Designing a nanobody against a TIGR01244 family protein

The target was a TIGR01244 family protein from Hyphomicrobiales, or possibly one domain of it: MDIKQIDDCFSTTGQIRPEQVEALAAEGYRLIVCNRPDGEDAGQPAFAEIAEAASKAGISAVHIPMTGAPTGAQVDALRNAMAGVDGKILGYCRSGARSQKIHAALND

The starting nanobody, numbered sequentially along its chain, was: EVQLVESGGGLVQAGGSLRLFCAASGFTFDDLVAAWLRQAPGKRREWVALINKDGGTRYADSVKDRFTISRDNAKNTVSLQMNSLKPEDTAIYFCARQGVYFGRLWGQGTQVTVSS

Modelled complex:
Amino acid sequence: MDIKQIDDCFSTTGQIRPEQVEALAAEGYRLIVCNRPDGEDAGQPAFAEIAEAASKAGISAVHIPMTGAPTGAQVDALRNAMAGVDGKILGYCRSGARSQKIHAALND
Amino acid sequence: EVQLVESGGGLVQAGGSLRLFCAASGFTFDDLVAAWLRQAPGKRREWVALINKDGGTRYADSVKDRFTISRDNAKNTVSLQMNSLKPEDTAIYFCARQGVYFGRLWGQGTQVTVSS
């Protein structure tokens, strides 16, 4: 799992699997942000599967699907999700690139 | 050591105004994004307003056009002017910053109570 740390609390990665969520929680992640729409690739775990695994691990997950540049509403949703979290945050999509873009937009 | 101290909260009637202040030590606001968050009883914490290092501002829809965030670099403070207050604005208000430092940085908060 190639996790890229962006700042003190926010990291990005490519597609994760439900089986990985418990280990992420053990590493201090408290929020998983999915920036990938369901159904982009065959065999892609649905966000609901990731959210269920997160619930079982005692951490939060939010779906903010993006197909291009982040909208103001999507950035506001990320701000709200992060505001309630004391811990590390992992954003993911196919490669992590969309998650990096929405994080960069937090300062707009 | 980095500290944030919020002040200016209190009890006010609906329709009234308050100004909150956030004083920083151990860093300067003029290089960082600063924000106000709030947490009402029994609710999760939410963002309210932010001011970026270039002076641009953003507001949650629930407070847009009623609240104004500003920065005073000479005093190293950030403030939140709250006008047309509503009972739903009742919360503990926290000053926060975003950046590369570990952990969240906000103080003890200041209580705002808006009576009908």

All structures and binding effects were computed predictions, and none was measured.

The first candidate changed L to I at position 50 and F to H at position 102. Binder L50 rested against target R79, while F102 had no steady partner. In this variant, predicted recognition of the target was intact, and the starting design remained the template. Binder I50 still met target R79, as suits a similar side chain, and H102 reached target C9 without evident benefit.

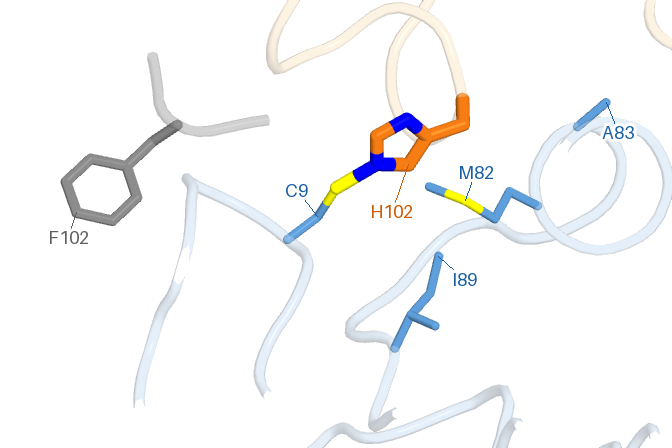
F to H at position 102 near target C9 and M82, overlaid on the new pose, with the old side chain gray, the new orange and target residues blue. The close-ups each come from a single predicted structure, whose polar contacts are dashed; only those that persist from model to model count as bonds in the text.

The next candidate changed V to L at position 33, R to K at 58 and F to N at 102. Binder V33 lay against target N107, and R58 formed a salt bridge with target D76. The predicted effect on binding was detrimental. The nanobody could not be placed reliably, so contacts offered no explanation.

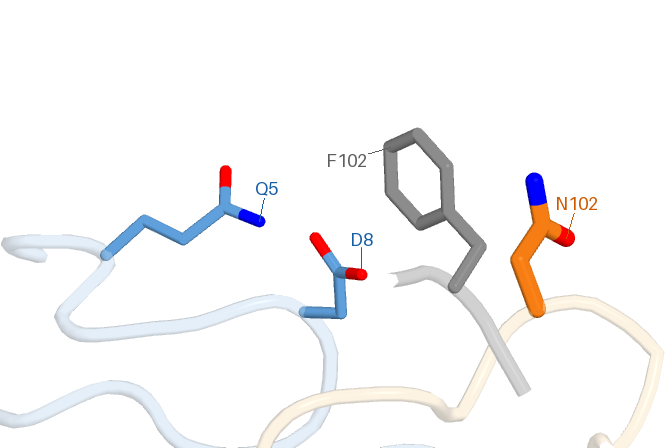
F to N at position 102, with target Q5 and D8.

Then came V to N at position 33 and N to H at 52. Binder V33 contacted target N107, while N52 grazed target N107 and D108. The pair was predicted to leave binding essentially unchanged. Both new residues hydrogen-bonded to the backbone of target N107, and H52 met target D108. Such bonds may only have repaid the cost of displacing water.

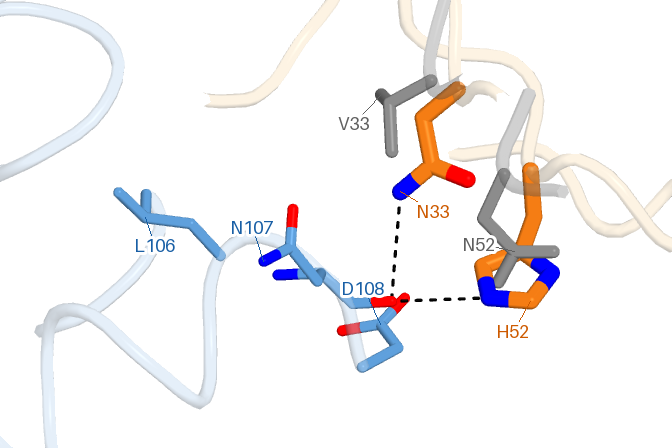
V to N at position 33 and N to H at 52, with target L106, N107 and D108.

Another candidate changed G to T at position 99, V to I at 100 and R to P at 104. The first two old residues brushed target D7 and D8, and the third brushed target D86. Predicted recognition was far poorer. No trustworthy pose emerged, though losing glycine and adding proline may have distorted this loop, CDR3.

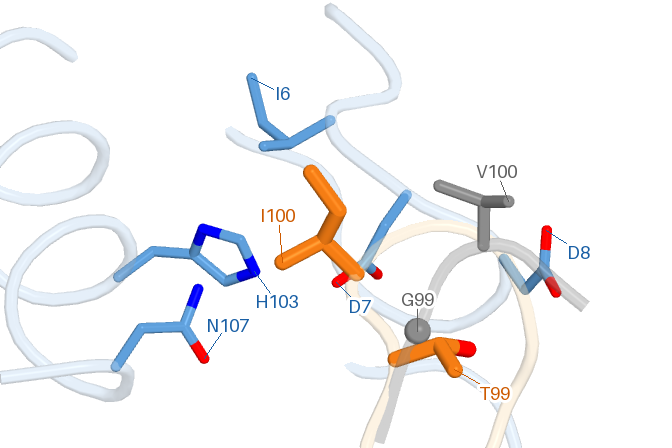
G to T at position 99 and V to I at 100, overlaid on the template's pose near target D7 and D8.

Next, F to L at position 102 accompanied R to E at 104. Binder F102 lacked a stable contact, and R104 lightly touched target D86. The modelled effect was strongly detrimental. The pose was uncertain, but a glutamate near that aspartate could have been repelled.

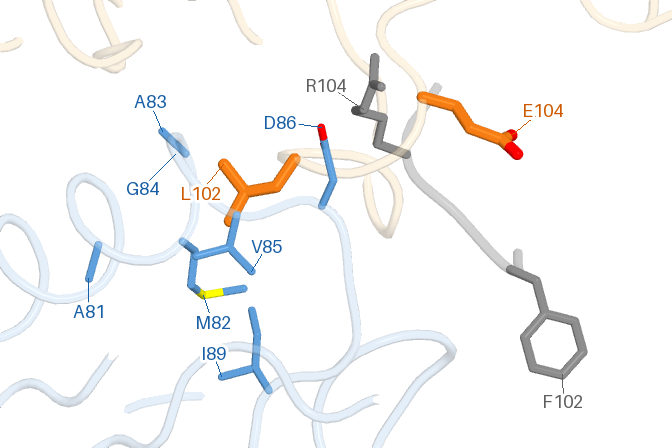
F to L at position 102 and R to E at 104, overlaid on the template's pose near target M82 and D86.

The following candidate changed D to G at position 54 and Y to R at 101. Binder D54 had no regular partner, and Y101 leaned on target D8. These changes were predicted to strengthen binding, and the candidate became the template. Binder R101 also lay against target D8. Both changes made the nanobody more positive, which may have suited this acidic site, but neither was tested alone.

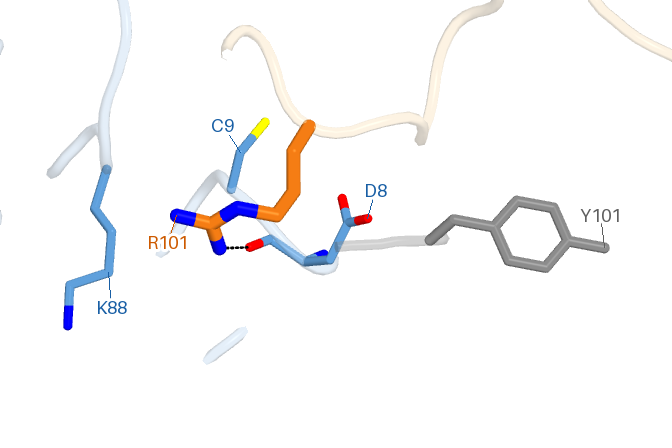
Y to R at position 101, overlaid on the new pose near target D8, C9 and K88.

On that template came L to N at position 50 and G to L at 103. Binder L50 contacted target R79, whereas G103 made no lasting contact. Predicted recognition was far better, and both changes were carried forward. Binder N50 stayed against target R79, L103 reached target D8, and R58 gained contact with target G72. A polar amide may have suited the charged R79 better than leucine did, although the credit could not be divided.

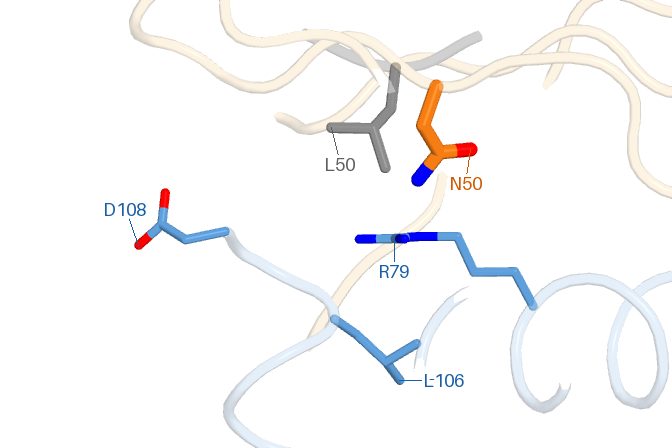
L to N at position 50, with target R79, L106 and D108.

The next candidate changed K to R at position 53, Q to F at 98 and F to L at 102. Of the old residues, only F102 even grazed the target, at D8. The computed effect was neutral, and the template stood. Binder L102 kept that faint contact, while R53 and F98 found no steady partner.

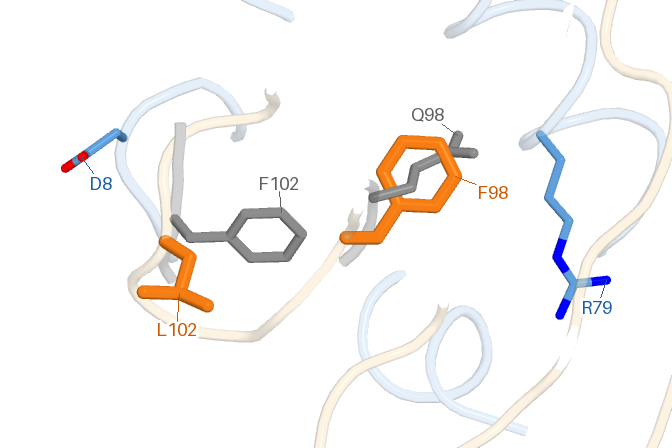
Q to F at position 98 and F to L at 102, with target D8 and R79.

A related candidate carried just K to R at position 53, which lacked a partner, and F to L at 102, which skimmed target D8. It was predicted to leave binding about the same. Contacts were also unchanged, suggesting that position 102 did not need an aromatic ring.

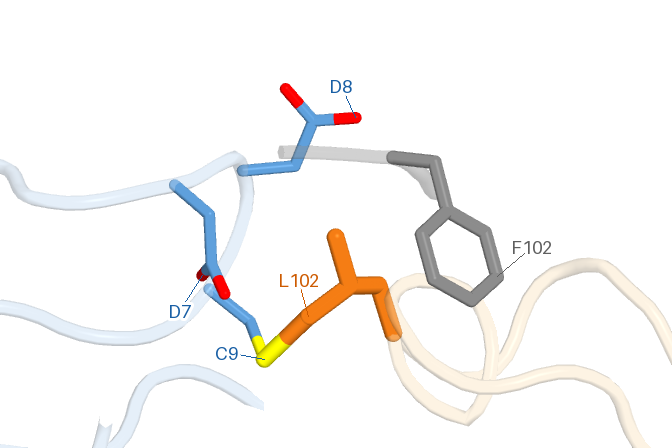
F to L at position 102, overlaid on the new pose near target D7, D8 and C9.

Then R to G at position 58 was paired with F to R at 102, beside target D8. Binder R58 formed a salt bridge with target D76 and a hydrogen bond to the backbone of target G72. Predicted recognition was far poorer. Binder G58 held neither contact, a loss that probably outweighed the new backbone hydrogen bond from R102 to target D8.

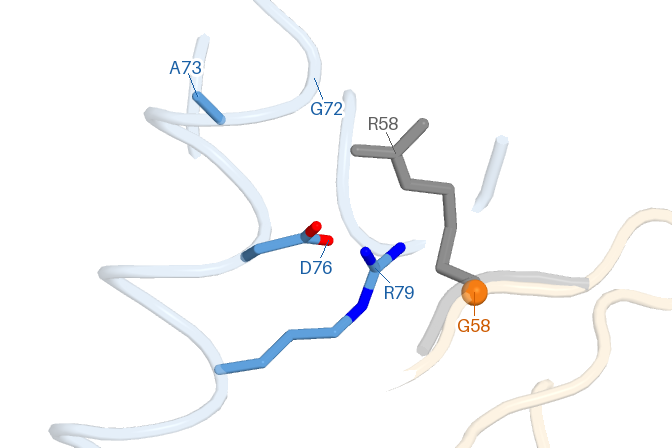
R to G at position 58, with target G72, D76 and R79.

Another candidate combined K to R at position 53 with Q to F at 98, where neither old residue steadily engaged the target. The predicted effect was neutral. Binder R53 only brushed target N107 and F98 remained unengaged, apparently adding too little to matter.

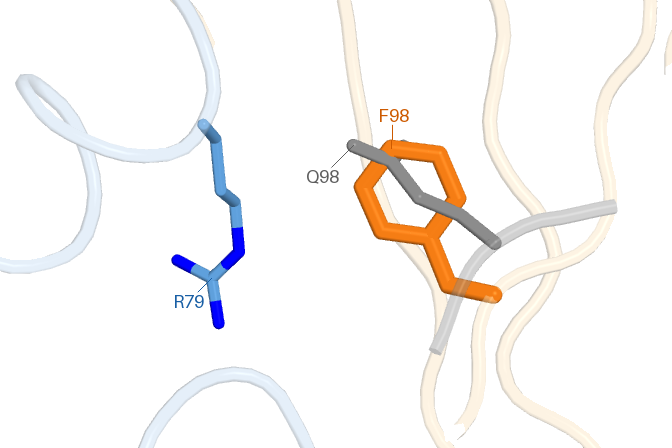
Q to F at position 98, with target R79.

Next came N to G at position 52, R to F at 58 and F to A at 102. Binder R58 held target G72 and D76, while N52 grazed target N107 and D108, and F102 grazed target D8. These changes were predicted to weaken binding greatly. Binder F58 settled against target R79 and D108, and N50 lost its contact with target R79. The ring's inability to form a salt bridge was a likely cause.

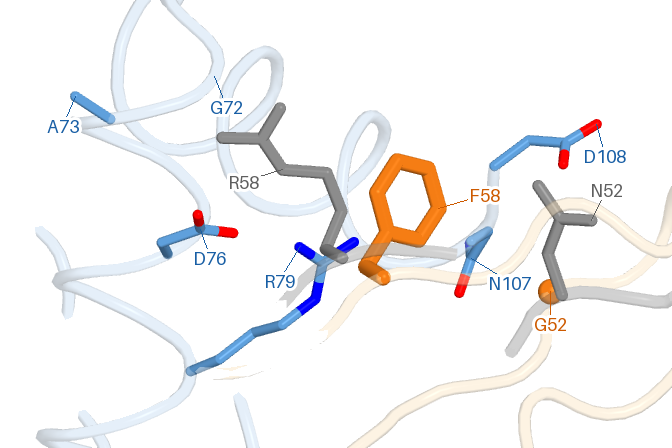
R to F at position 58 and N to G at 52, with target D76, R79 and D108.

The following candidate changed N to V at position 50, Y to R at 59 and G to D at 99. Binder N50 met target R79, Y59 brushed target D76, and G99 brushed target D7 and N107. Modelled recognition was far poorer. Binder V50 kept its contact, but R59 and D99 had none that lasted, and W47 and R58 lost hydrogen bonds to target N80 and G72, respectively. The disturbance seemed to spread beyond the changed positions.

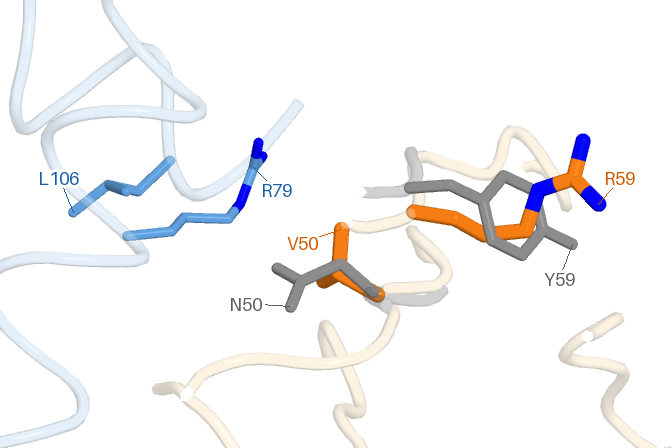
N to V at position 50 and Y to R at 59, with target R79 and L106.

Then N to I at position 52 accompanied L to N at 103. Binder N52 lightly touched target N107 and D108, and L103 rested on target D8. The predicted effect was strongly detrimental. Binder I52 pressed against target D108, while N103 only skimmed target D8. A hydrophobic group crowding a carboxylate may have been costly, though the changes were not separated.

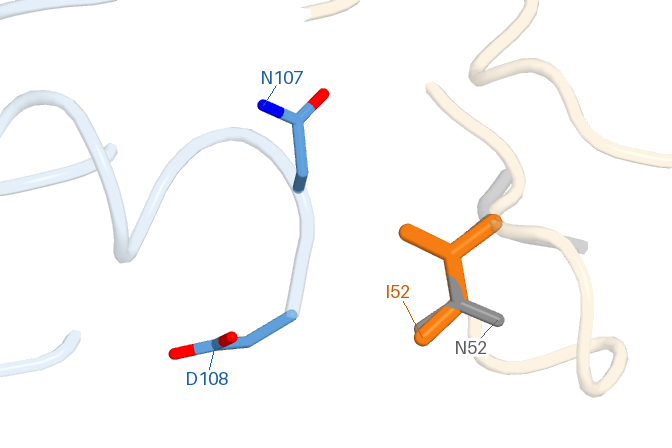
N to I at position 52, with target N107 and D108.

Another candidate changed Q to F at position 98, F to L at 102 and L back to G at 103. Binder Q98 had no steady partner, while F102 touched target D8 faintly and L103 more fully. The combination was predicted to strengthen binding and became the template. Binder F98 now lay against the hydrophobic target L106, while L102 and G103 grazed target D8. Since F98 had found no partner alongside L103, the flexible glycine may have let the ring reach its place.

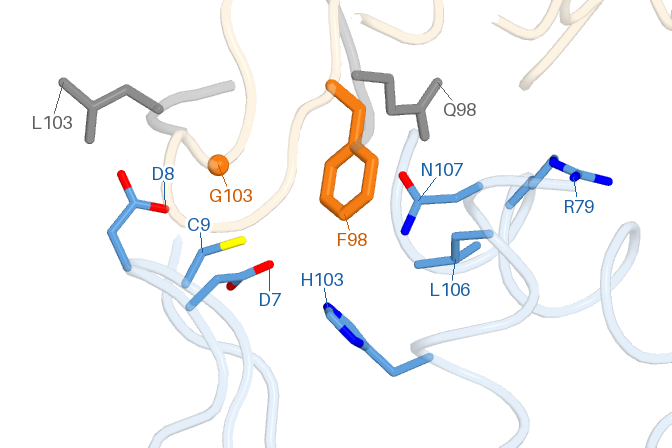
Q to F at position 98 and L to G at 103, with target D8 and L106.

On this template came V to F at position 33, R to K at 58 and L to H at 102. Binder V33 met target N107, R58 held target G72 and D76, and L102 brushed target D8. Predicted recognition was far poorer. Binder F33 kept its contact and H102 grazed target D7 and D8, but K58 disengaged, and binder R44, R45 and W47 lost contacts with target N80 or G84. Positive charge alone apparently could not replace arginine's reach and hydrogen bonding.

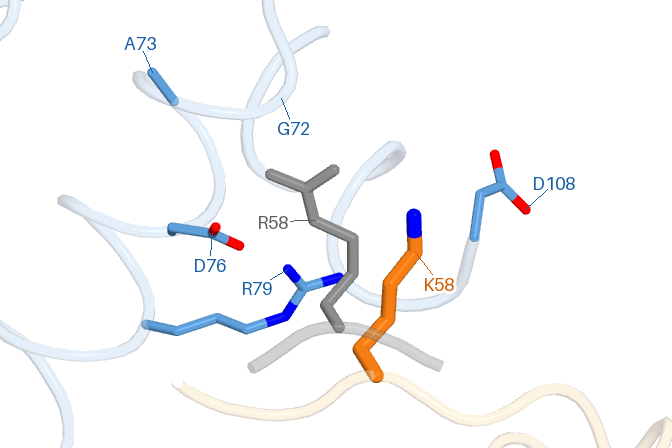
R to K at position 58, with target G72, D76 and R79.

A further candidate changed R to F at position 58 and G to E at 103. Binder R58 engaged target G72 and D76, and G103 skimmed target D8. The computed effect was strongly detrimental. Binder F58 met target R79, which N50 no longer touched, and the E103 backbone hydrogen-bonded to target D8. Losing arginine's polar contacts was again the likely reason.

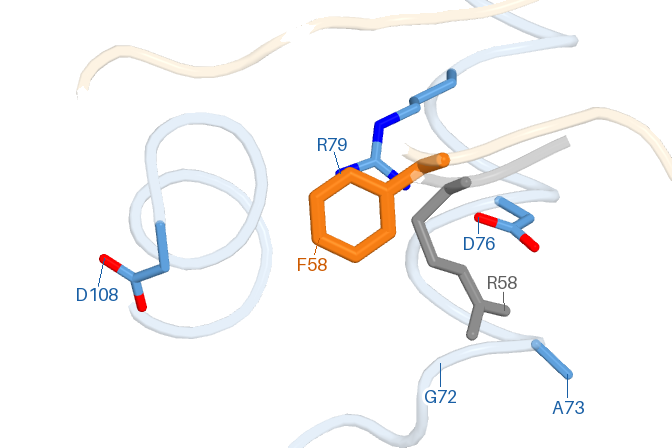
R to F at position 58, with target G72, D76 and R79.

The best design overall carried L to N at position 50, D to G at 54, Q to F at 98, Y to R at 101 and F to L at 102. Its interface was modelled with confidence, and it was predicted to bind far better than the start.

Its sequence was: EVQLVESGGGLVQAGGSLRLFCAASGFTFDDLVAAWLRQAPGKRREWVANINKGGGTRYADSVKDRFTISRDNAKNTVSLQMNSLKPEDTAIYFCARFGVRLGRLWGQGTQVTVSS

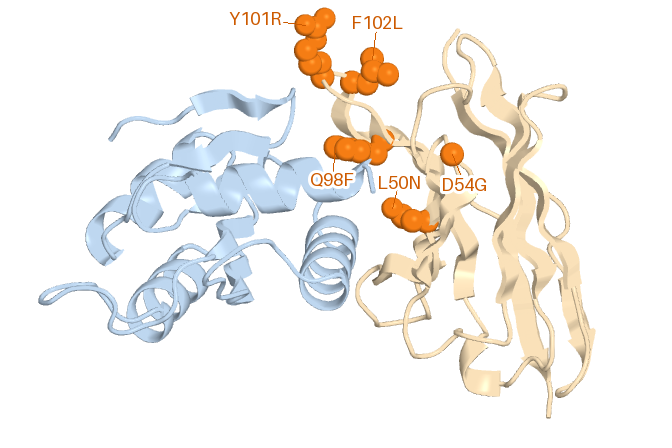
The final complex, with the target pale blue, the binder pale orange and side chains differing from the start as orange spheres.

The predictions favored arginine at binder position 58, engaging target D76 and G72 despite the like charge of target R79 nearby. Every candidate replacing it fared worse, though each carried other changes. Binder framework residues L37, R44, R45 and W47, never varied, held the target between D76 and D86, while binder V33 and V100 met target N107, and R104 bonded to the backbone of target M82 and V85.

The favored combinations placed a small polar residue at position 50 beside target R79, arginine at 101 together with glycine at 54, and an aromatic ring at 98 against target L106, with glycine at 103. Position 102 appeared tolerant. The predictions argued against combinations that put acidic residues at 99, 103 or 104 near the target's aspartates, proline at 104, or isoleucine at 52.